# Reading an antibody interface, edit by edit

An aspartate in a short loop, directly beside an arginine, marks the centre of this binding site. The target is a SnoaL-like domain-containing protein from Actinomycetes, and the binder is an antibody Fv.

Target sequence: MTDAVTDAPTQQTAEAEVTAVVVAMYRALGDRAAFDAHLHPEITIWESDADALLHGLTALDELRDVRRERGADGPAPTSVGPEEIRADVWGDVAVVRYLLRATFPAPTADERFRVTDVLRREQTWRIVHHHAEKLA

Starting design: VH: QVQLVQSGAEVKKPGSSVKVSCKASGYTFSDHPIHWVRQAPGQGLEWMGIIHPPSSLTYYNQRFKGRVTITADESTSTAYMELSSLRSEDTAVYYCARITFYQEAFAYWGQGTLVTVSS VL: DIVMTQTPLSLSVTPGQPASISCRSSQSLSYSSRIPLLHWYLQKPGQSPQLLIYKGSKRASGVPDRFSGSGSGTDFTLKISRVEAEDVGVYYCMQGLELSYTFGQGTKLEIK

Every structure and outcome here reflects a computer's prediction of the interface, and none is measured. Binder residues are marked VH or VL and numbered sequentially along each chain. Each variant is made from the best design so far and compared with it.

## Variant 1: VL Y31D

VL Y31 in CDR-L1 rests against target T58 and D61, with a backbone hydrogen bond to T58. What happens when a short acid replaces the ring?

Result: The edit is predicted to be tolerated, and the starting design stays. Aspartate makes no steady target contact, and VH H52 leaves target A34. The tyrosine's contacts appear to be worth little.

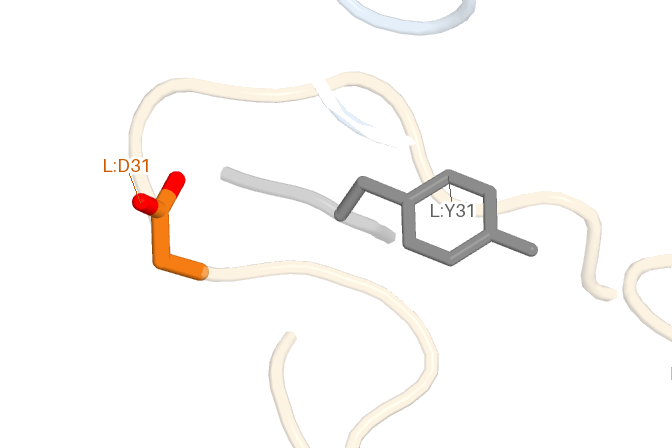
VL Y31D, with the old binder laid onto the new pose and the old side chain gray, the new orange; target residues, blue in close-ups, are too distant to draw here. Dashes in these pictures mark polar contacts in a single prediction; some don't hold up in repeat predictions, and the text doesn't count them.

## Variant 2: VH I99T / VL L97P

VH I99 in CDR-H3 lies against target D31, the central aspartate, while VL L97 in CDR-L3 grazes target A33 and D61. How do threonine and proline fare?

Result: Predicted affinity falls sharply, and the binder cannot be placed reliably. Threonine offers less nonpolar surface and proline may distort CDR-L3, but their effects cannot be separated.

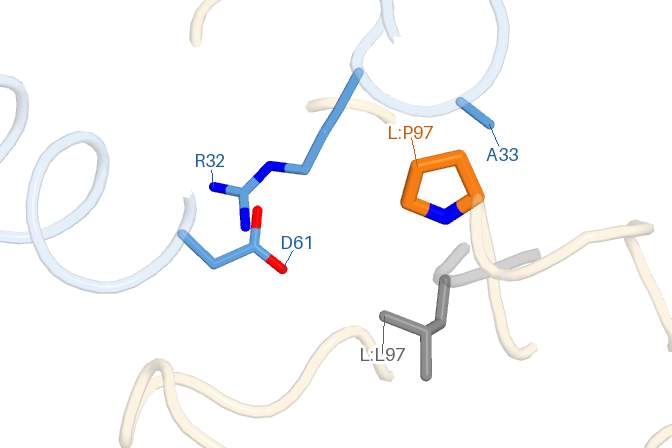
VL L97P, laid onto the earlier design's pose, with target R32, A33 and D61.

## Variant 3: VL S32L

VL S32 in CDR-L1 touches target E62. What does a larger, nonpolar side chain do there?

Result: Leucine is expected to hurt. The binding geometry becomes uncertain, but a small polar residue plausibly suits the neighbouring carboxylate better than a bulky hydrocarbon does.

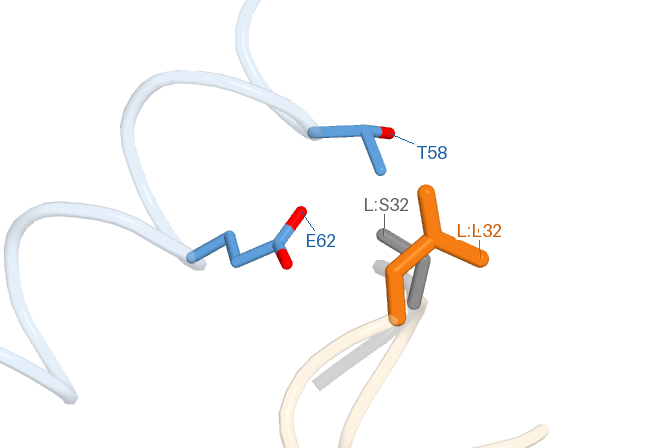
VL S32L with target T58 and E62.

## Variant 4: VL Y101W

VL Y101 in CDR-L3 hydrogen-bonds to target D31 and contacts target A33. How does tryptophan compare?

Result: The edit is predicted to destabilize the complex. No dependable arrangement emerges, possibly because the double ring is too large for the space beside the target loop.

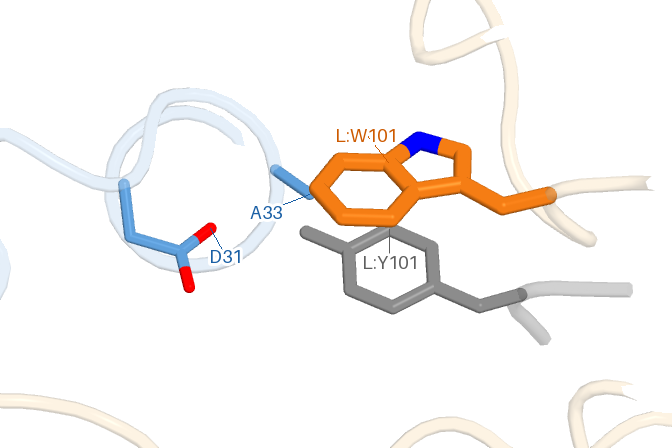
VL Y101W with target D31 and A33.

## Variant 5: VH I99M / VL I35K

VH I99 meets target D31, and VL I35 in CDR-L1 lies along target D65 and E69. What follows when the isoleucines become methionine and lysine?

Result: The pair brings a predicted loss, with the binder's placement unresolved. Lysine looks suited to two acidic neighbours, yet any attraction is evidently insufficient. Either edit, or both, could be responsible.

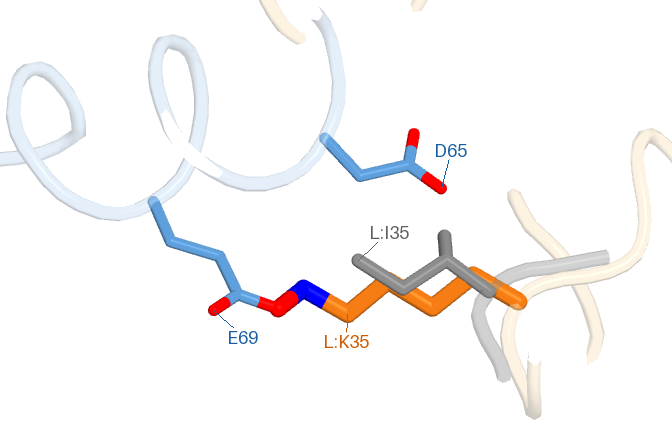
VL I35K with target D65 and E69.

## Variant 6: VL Y31R

VL Y31 still sits against target T58 and D61. What does a long, positively charged side chain change?

Result: Predicted affinity rises, and this becomes the best design so far. Arginine forms salt bridges with target D36 and D61 and lies against target L57, T58 and D61. Pairing with these acids probably outweighs the nearby positive charge of target R64. Elsewhere, VH P33 reaches target R27, and VH H52 trades target A34 for A24.

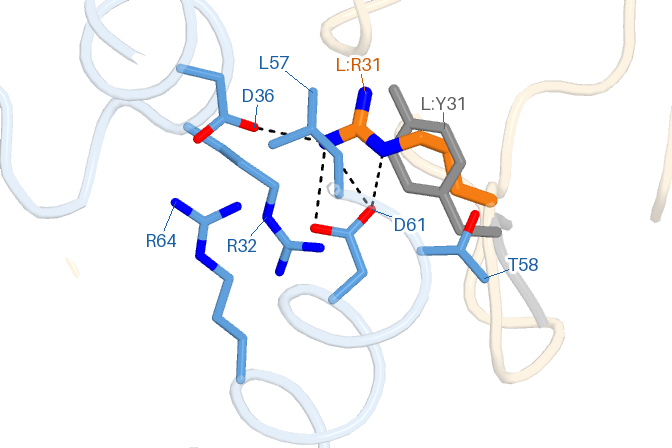
VL Y31R with target R32, D36, L57, T58, D61 and R64.

## Variant 7: VH E104Q

VH E104 in CDR-H3 forms salt bridges with target R32 and R68. What if it keeps its shape but becomes neutral?

Result: Glutamine is predicted to be severely damaging. It contacts only target G30, and the salt bridges disappear. VH Y102 also loses target G71, and VL I35 loses target D65, although VL R34 gains a backbone hydrogen bond there. With size nearly unchanged, the missing charge is the likely cause.

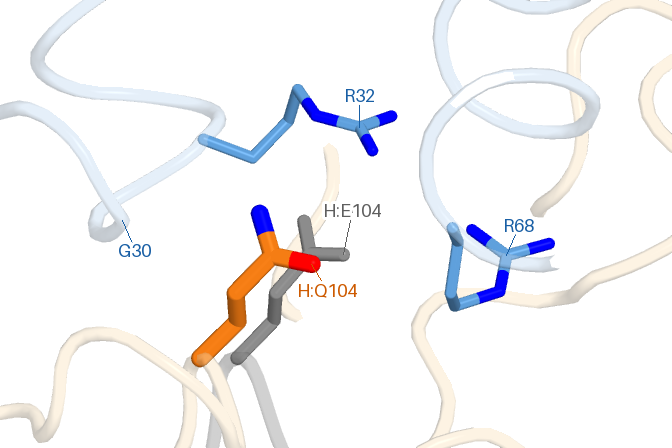
VH E104Q with target G30, R32 and R68.

## Variant 8: VH I99R

VH I99 presses against target D31. How does arginine fare next to this acid?

Result: The predicted loss is large, and no reliable binding arrangement remains. Opposite charges need room to pair, and arginine may simply be too long for this central position.

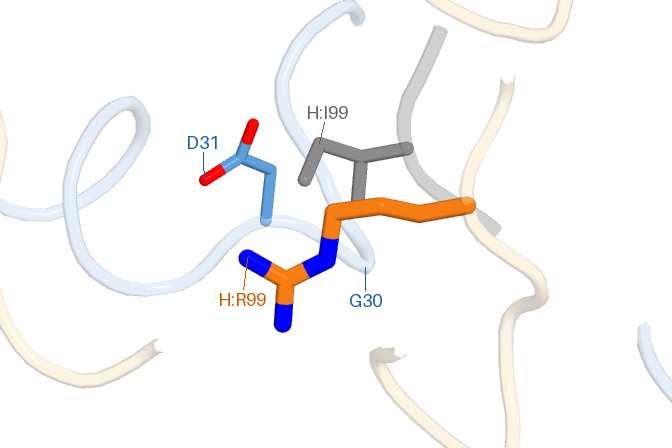
VH I99R with target G30 and D31.

## Variant 9: VL R31S

VL R31 bridges target D36 and D61 and contacts target L57 and T58. What happens with serine?

Result: Predicted affinity falls. Serine only brushes target T58, while VH H52 picks up target A28. The comparison supports the idea that VL position 31 benefits from reach and positive charge.

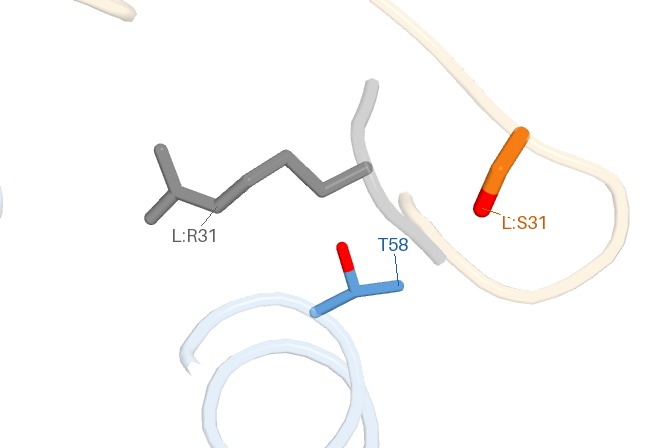
VL R31S, with the old binder laid onto the new pose, beside target T58.

## Variant 10: VH E104V

VH E104 pairs with target R32 and R68. How does a branched, nonpolar residue do in its place?

Result: Valine is expected to hurt, though less than glutamine. It touches target G30, D31 and R32 without salt bridges, and VH Y102 again loses target G71. Its packing may partly offset the missing charge, but both neutral replacements point to a preference for an acid.

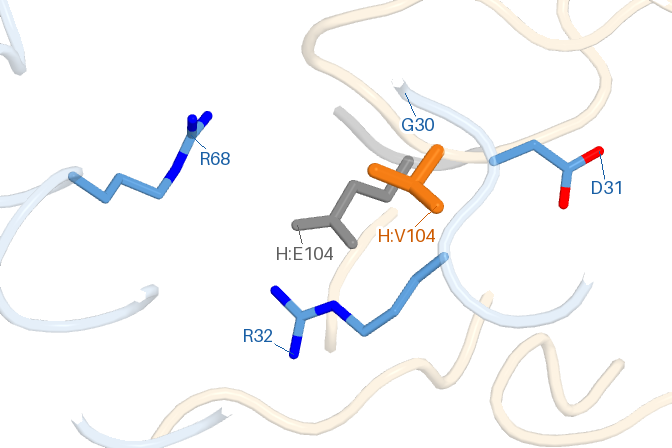
VH E104V with target G30, D31, R32 and R68.

## Variant 11: VH Y59S

VH Y59 in CDR-H2 has no consistent contact with the target. What does removing its ring do?

Result: Predicted affinity is about the same, and the edit is not kept. Serine finds no lasting partner either, suggesting that this side chain contributes little.

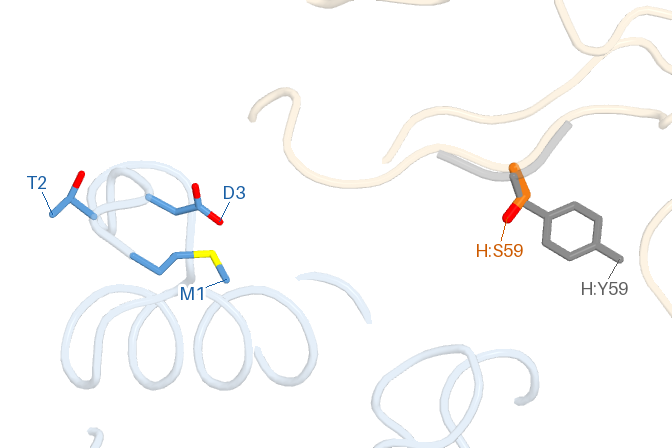
VH Y59S with target M1, T2 and D3.

## Variant 12: VH Y102G / VL R31Y

VH Y102 in CDR-H3 lies against target R68, G71 and A76 and hydrogen-bonds to the target backbone at G71 and P75. VL R31 pairs with target D36 and D61. What comes of glycine at the first position and a return to tyrosine at the second?

Result: Together they are predicted to destabilize the complex greatly, leaving its geometry uncertain. Undoing variant 6 probably explains some of this. Glycine also removes a ring and may loosen CDR-H3, but its share is not isolated.

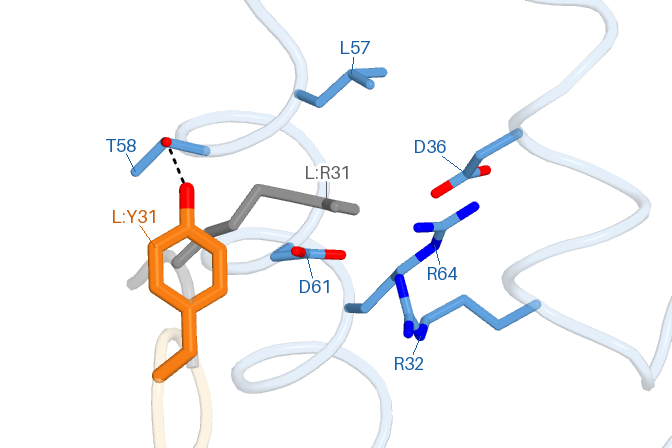
VL R31Y with target R32, D36, L57, T58, D61 and R64.

## Variant 13: VH I99Y

VH I99 offers target D31 a compact, nonpolar surface. How does an aromatic ring compare?

Result: Tyrosine is predicted to be damaging. It still touches target D31, but VH F101 loses target A76 and P77, and VH P33 loses target R27. New contacts from VH H52 to target A28 and VL L99 to target A34 apparently fail to compensate. As with arginine, extra bulk may unsettle the fit of CDR-H3.

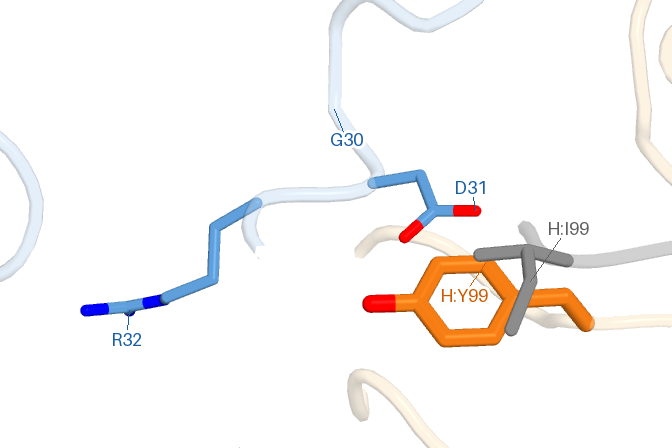
VH I99Y with target G30, D31 and R32.

## Variant 14: VH P54V/T100S

VH P54 in CDR-H2 contacts target V23 and R27, while VH T100 in CDR-H3 skims target G30. What do valine and serine change?

Result: The pair gives a predicted gain, and both edits join the best design so far. Valine keeps proline's partners and adds target A24, serine still only skims target G30, and VH P33 loses target R27. VL K55 is also no longer near the like charge of target R32. A closer fit against the helix is a plausible reason, though neither edit is tested alone.

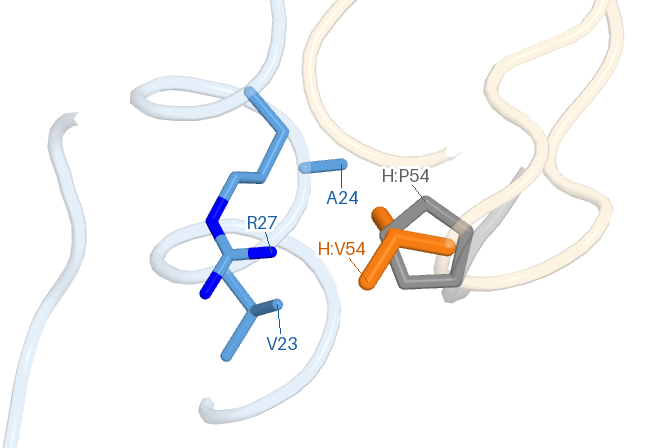
VH P54V with target V23, A24 and R27.

## Variant 15: VL Y101L

VL Y101 makes a hydrogen bond to target D31 and touches target A33. What happens with leucine, which is smaller and has no hydroxyl?

Result: The edit is predicted to be advantageous and is carried forward. Leucine gives up the hydrogen bond and only grazes target A33, so its own contacts do not explain the outcome. Elsewhere, VH H52 gains a hydrogen bond to target H38, while VL R31 comes near the like-charged target R32. Given tryptophan's predicted loss, less bulk here may let the binder settle more favorably.

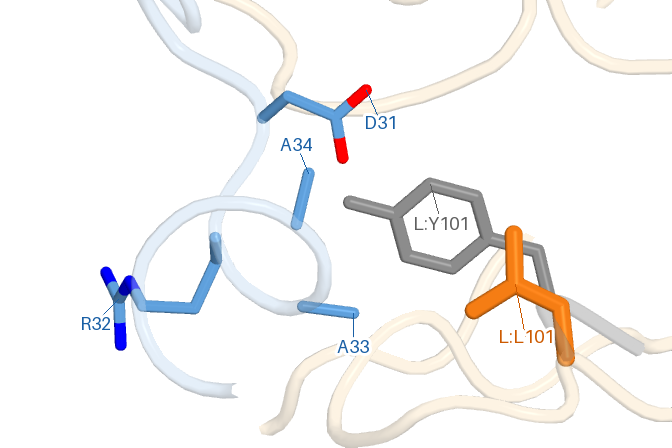
VL Y101L with target D31, R32, A33 and A34.

## Variant 16: VL K58W

VL K58 in CDR-L2 makes no sustained target contact. What does a large aromatic residue do here?

Result: Tryptophan is predicted to be tolerated, and the best design so far is unchanged. It also stays out of steady contact. A backbone hydrogen bond between VH D31 and target L29 disappears at no evident cost.

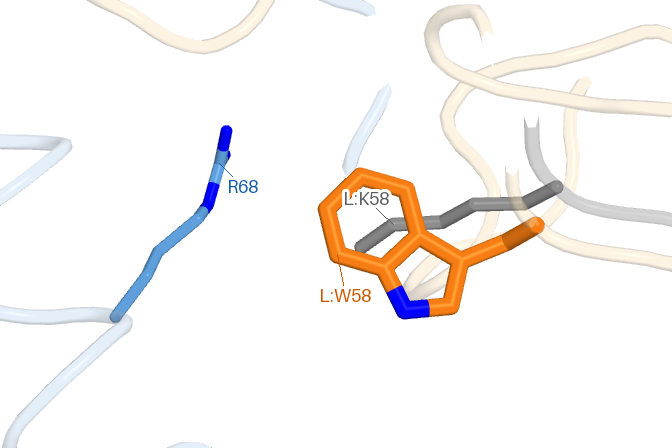
VL K58W with target R68.

## Variant 17: VH L57Y / VL L99F

VH L57 in CDR-H2 now rests on target A20 and V21, and VL L99 in CDR-L3 on target A33. How do aromatic rings compare with these leucines?

Result: Predicted affinity falls. Tyrosine contacts target V21 and H38, phenylalanine spreads over target A33, A34 and A37, and VH F101 gains target G30. However, VH D31 and VH H32 lose contacts with target L29, and VH P33 loses target D31. One or both rings may lift CDR-H1 away from the central loop.

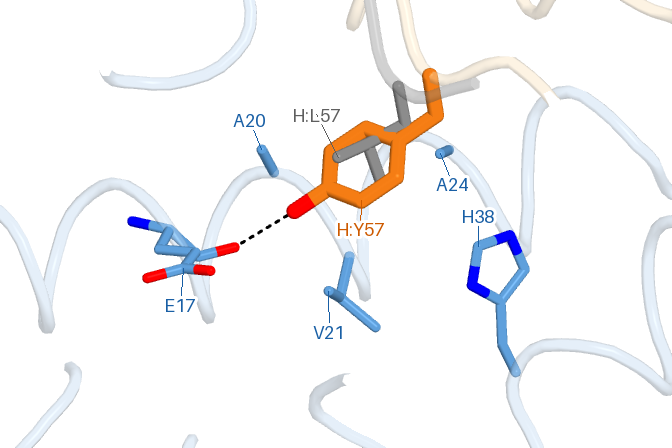
VH L57Y with target E17, A20, V21, A24 and H38.

## The final design

Variant 15 is the best overall. It carries VH P54V/T100S and VL Y31R/Y101L, and its predicted gain over the starting design is large.

Final sequence: VH: QVQLVQSGAEVKKPGSSVKVSCKASGYTFSDHPIHWVRQAPGQGLEWMGIIHPVSSLTYYNQRFKGRVTITADESTSTAYMELSSLRSEDTAVYYCARISFYQEAFAYWGQGTLVTVSS VL: DIVMTQTPLSLSVTPGQPASISCRSSQSLSRSSRIPLLHWYLQKPGQSPQLLIYKGSKRASGVPDRFSGSGSGTDFTLKISRVEAEDVGVYYCMQGLELSLTFGQGTKLEIK

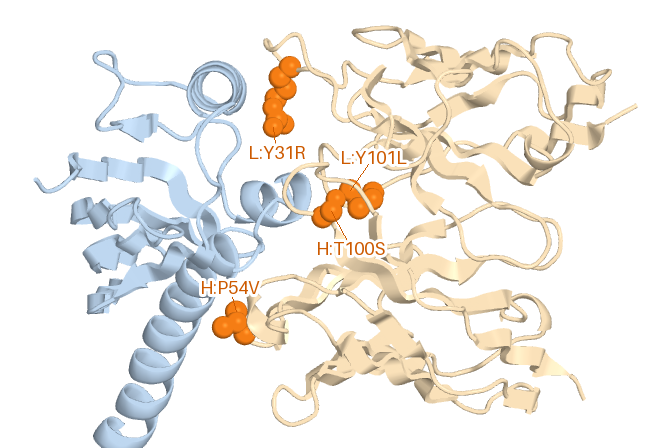
The whole final complex, with the target pale blue, the binder pale orange and side chains that differ from the start as orange spheres.

## What this target wants from a binder

The predictions favor complementary charges at two places. VL position 31 does best with arginine, which reaches target D36 and D61. VH position 104 does best with glutamate, which pairs with target R32 and, in earlier designs, also R68.

Around target D31, they favor moderately sized aliphatic residues: isoleucine at VH 99 and leucine at VL 101. In the final model, VH H35 hydrogen-bonds to this aspartate, CDR-H1 lies along target A28 and L29, and the rings of VH F101 and Y102 meet the loop around target A76, although these contributions are not tested individually. VH V54 and L57 cover the nonpolar helix face from target A20 to A24, and the small, polar VL S32 suits target E62.

The predictions argue against neutralizing VH E104, replacing VL R31 with a short side chain, or adding bulk at VH 99, VL 32 or VL 101. They also disfavor placing rings at VH 57 and VL 99 together. Edits at VH 59 and VL 58, which lack steady target contacts, leave predicted affinity about where it was.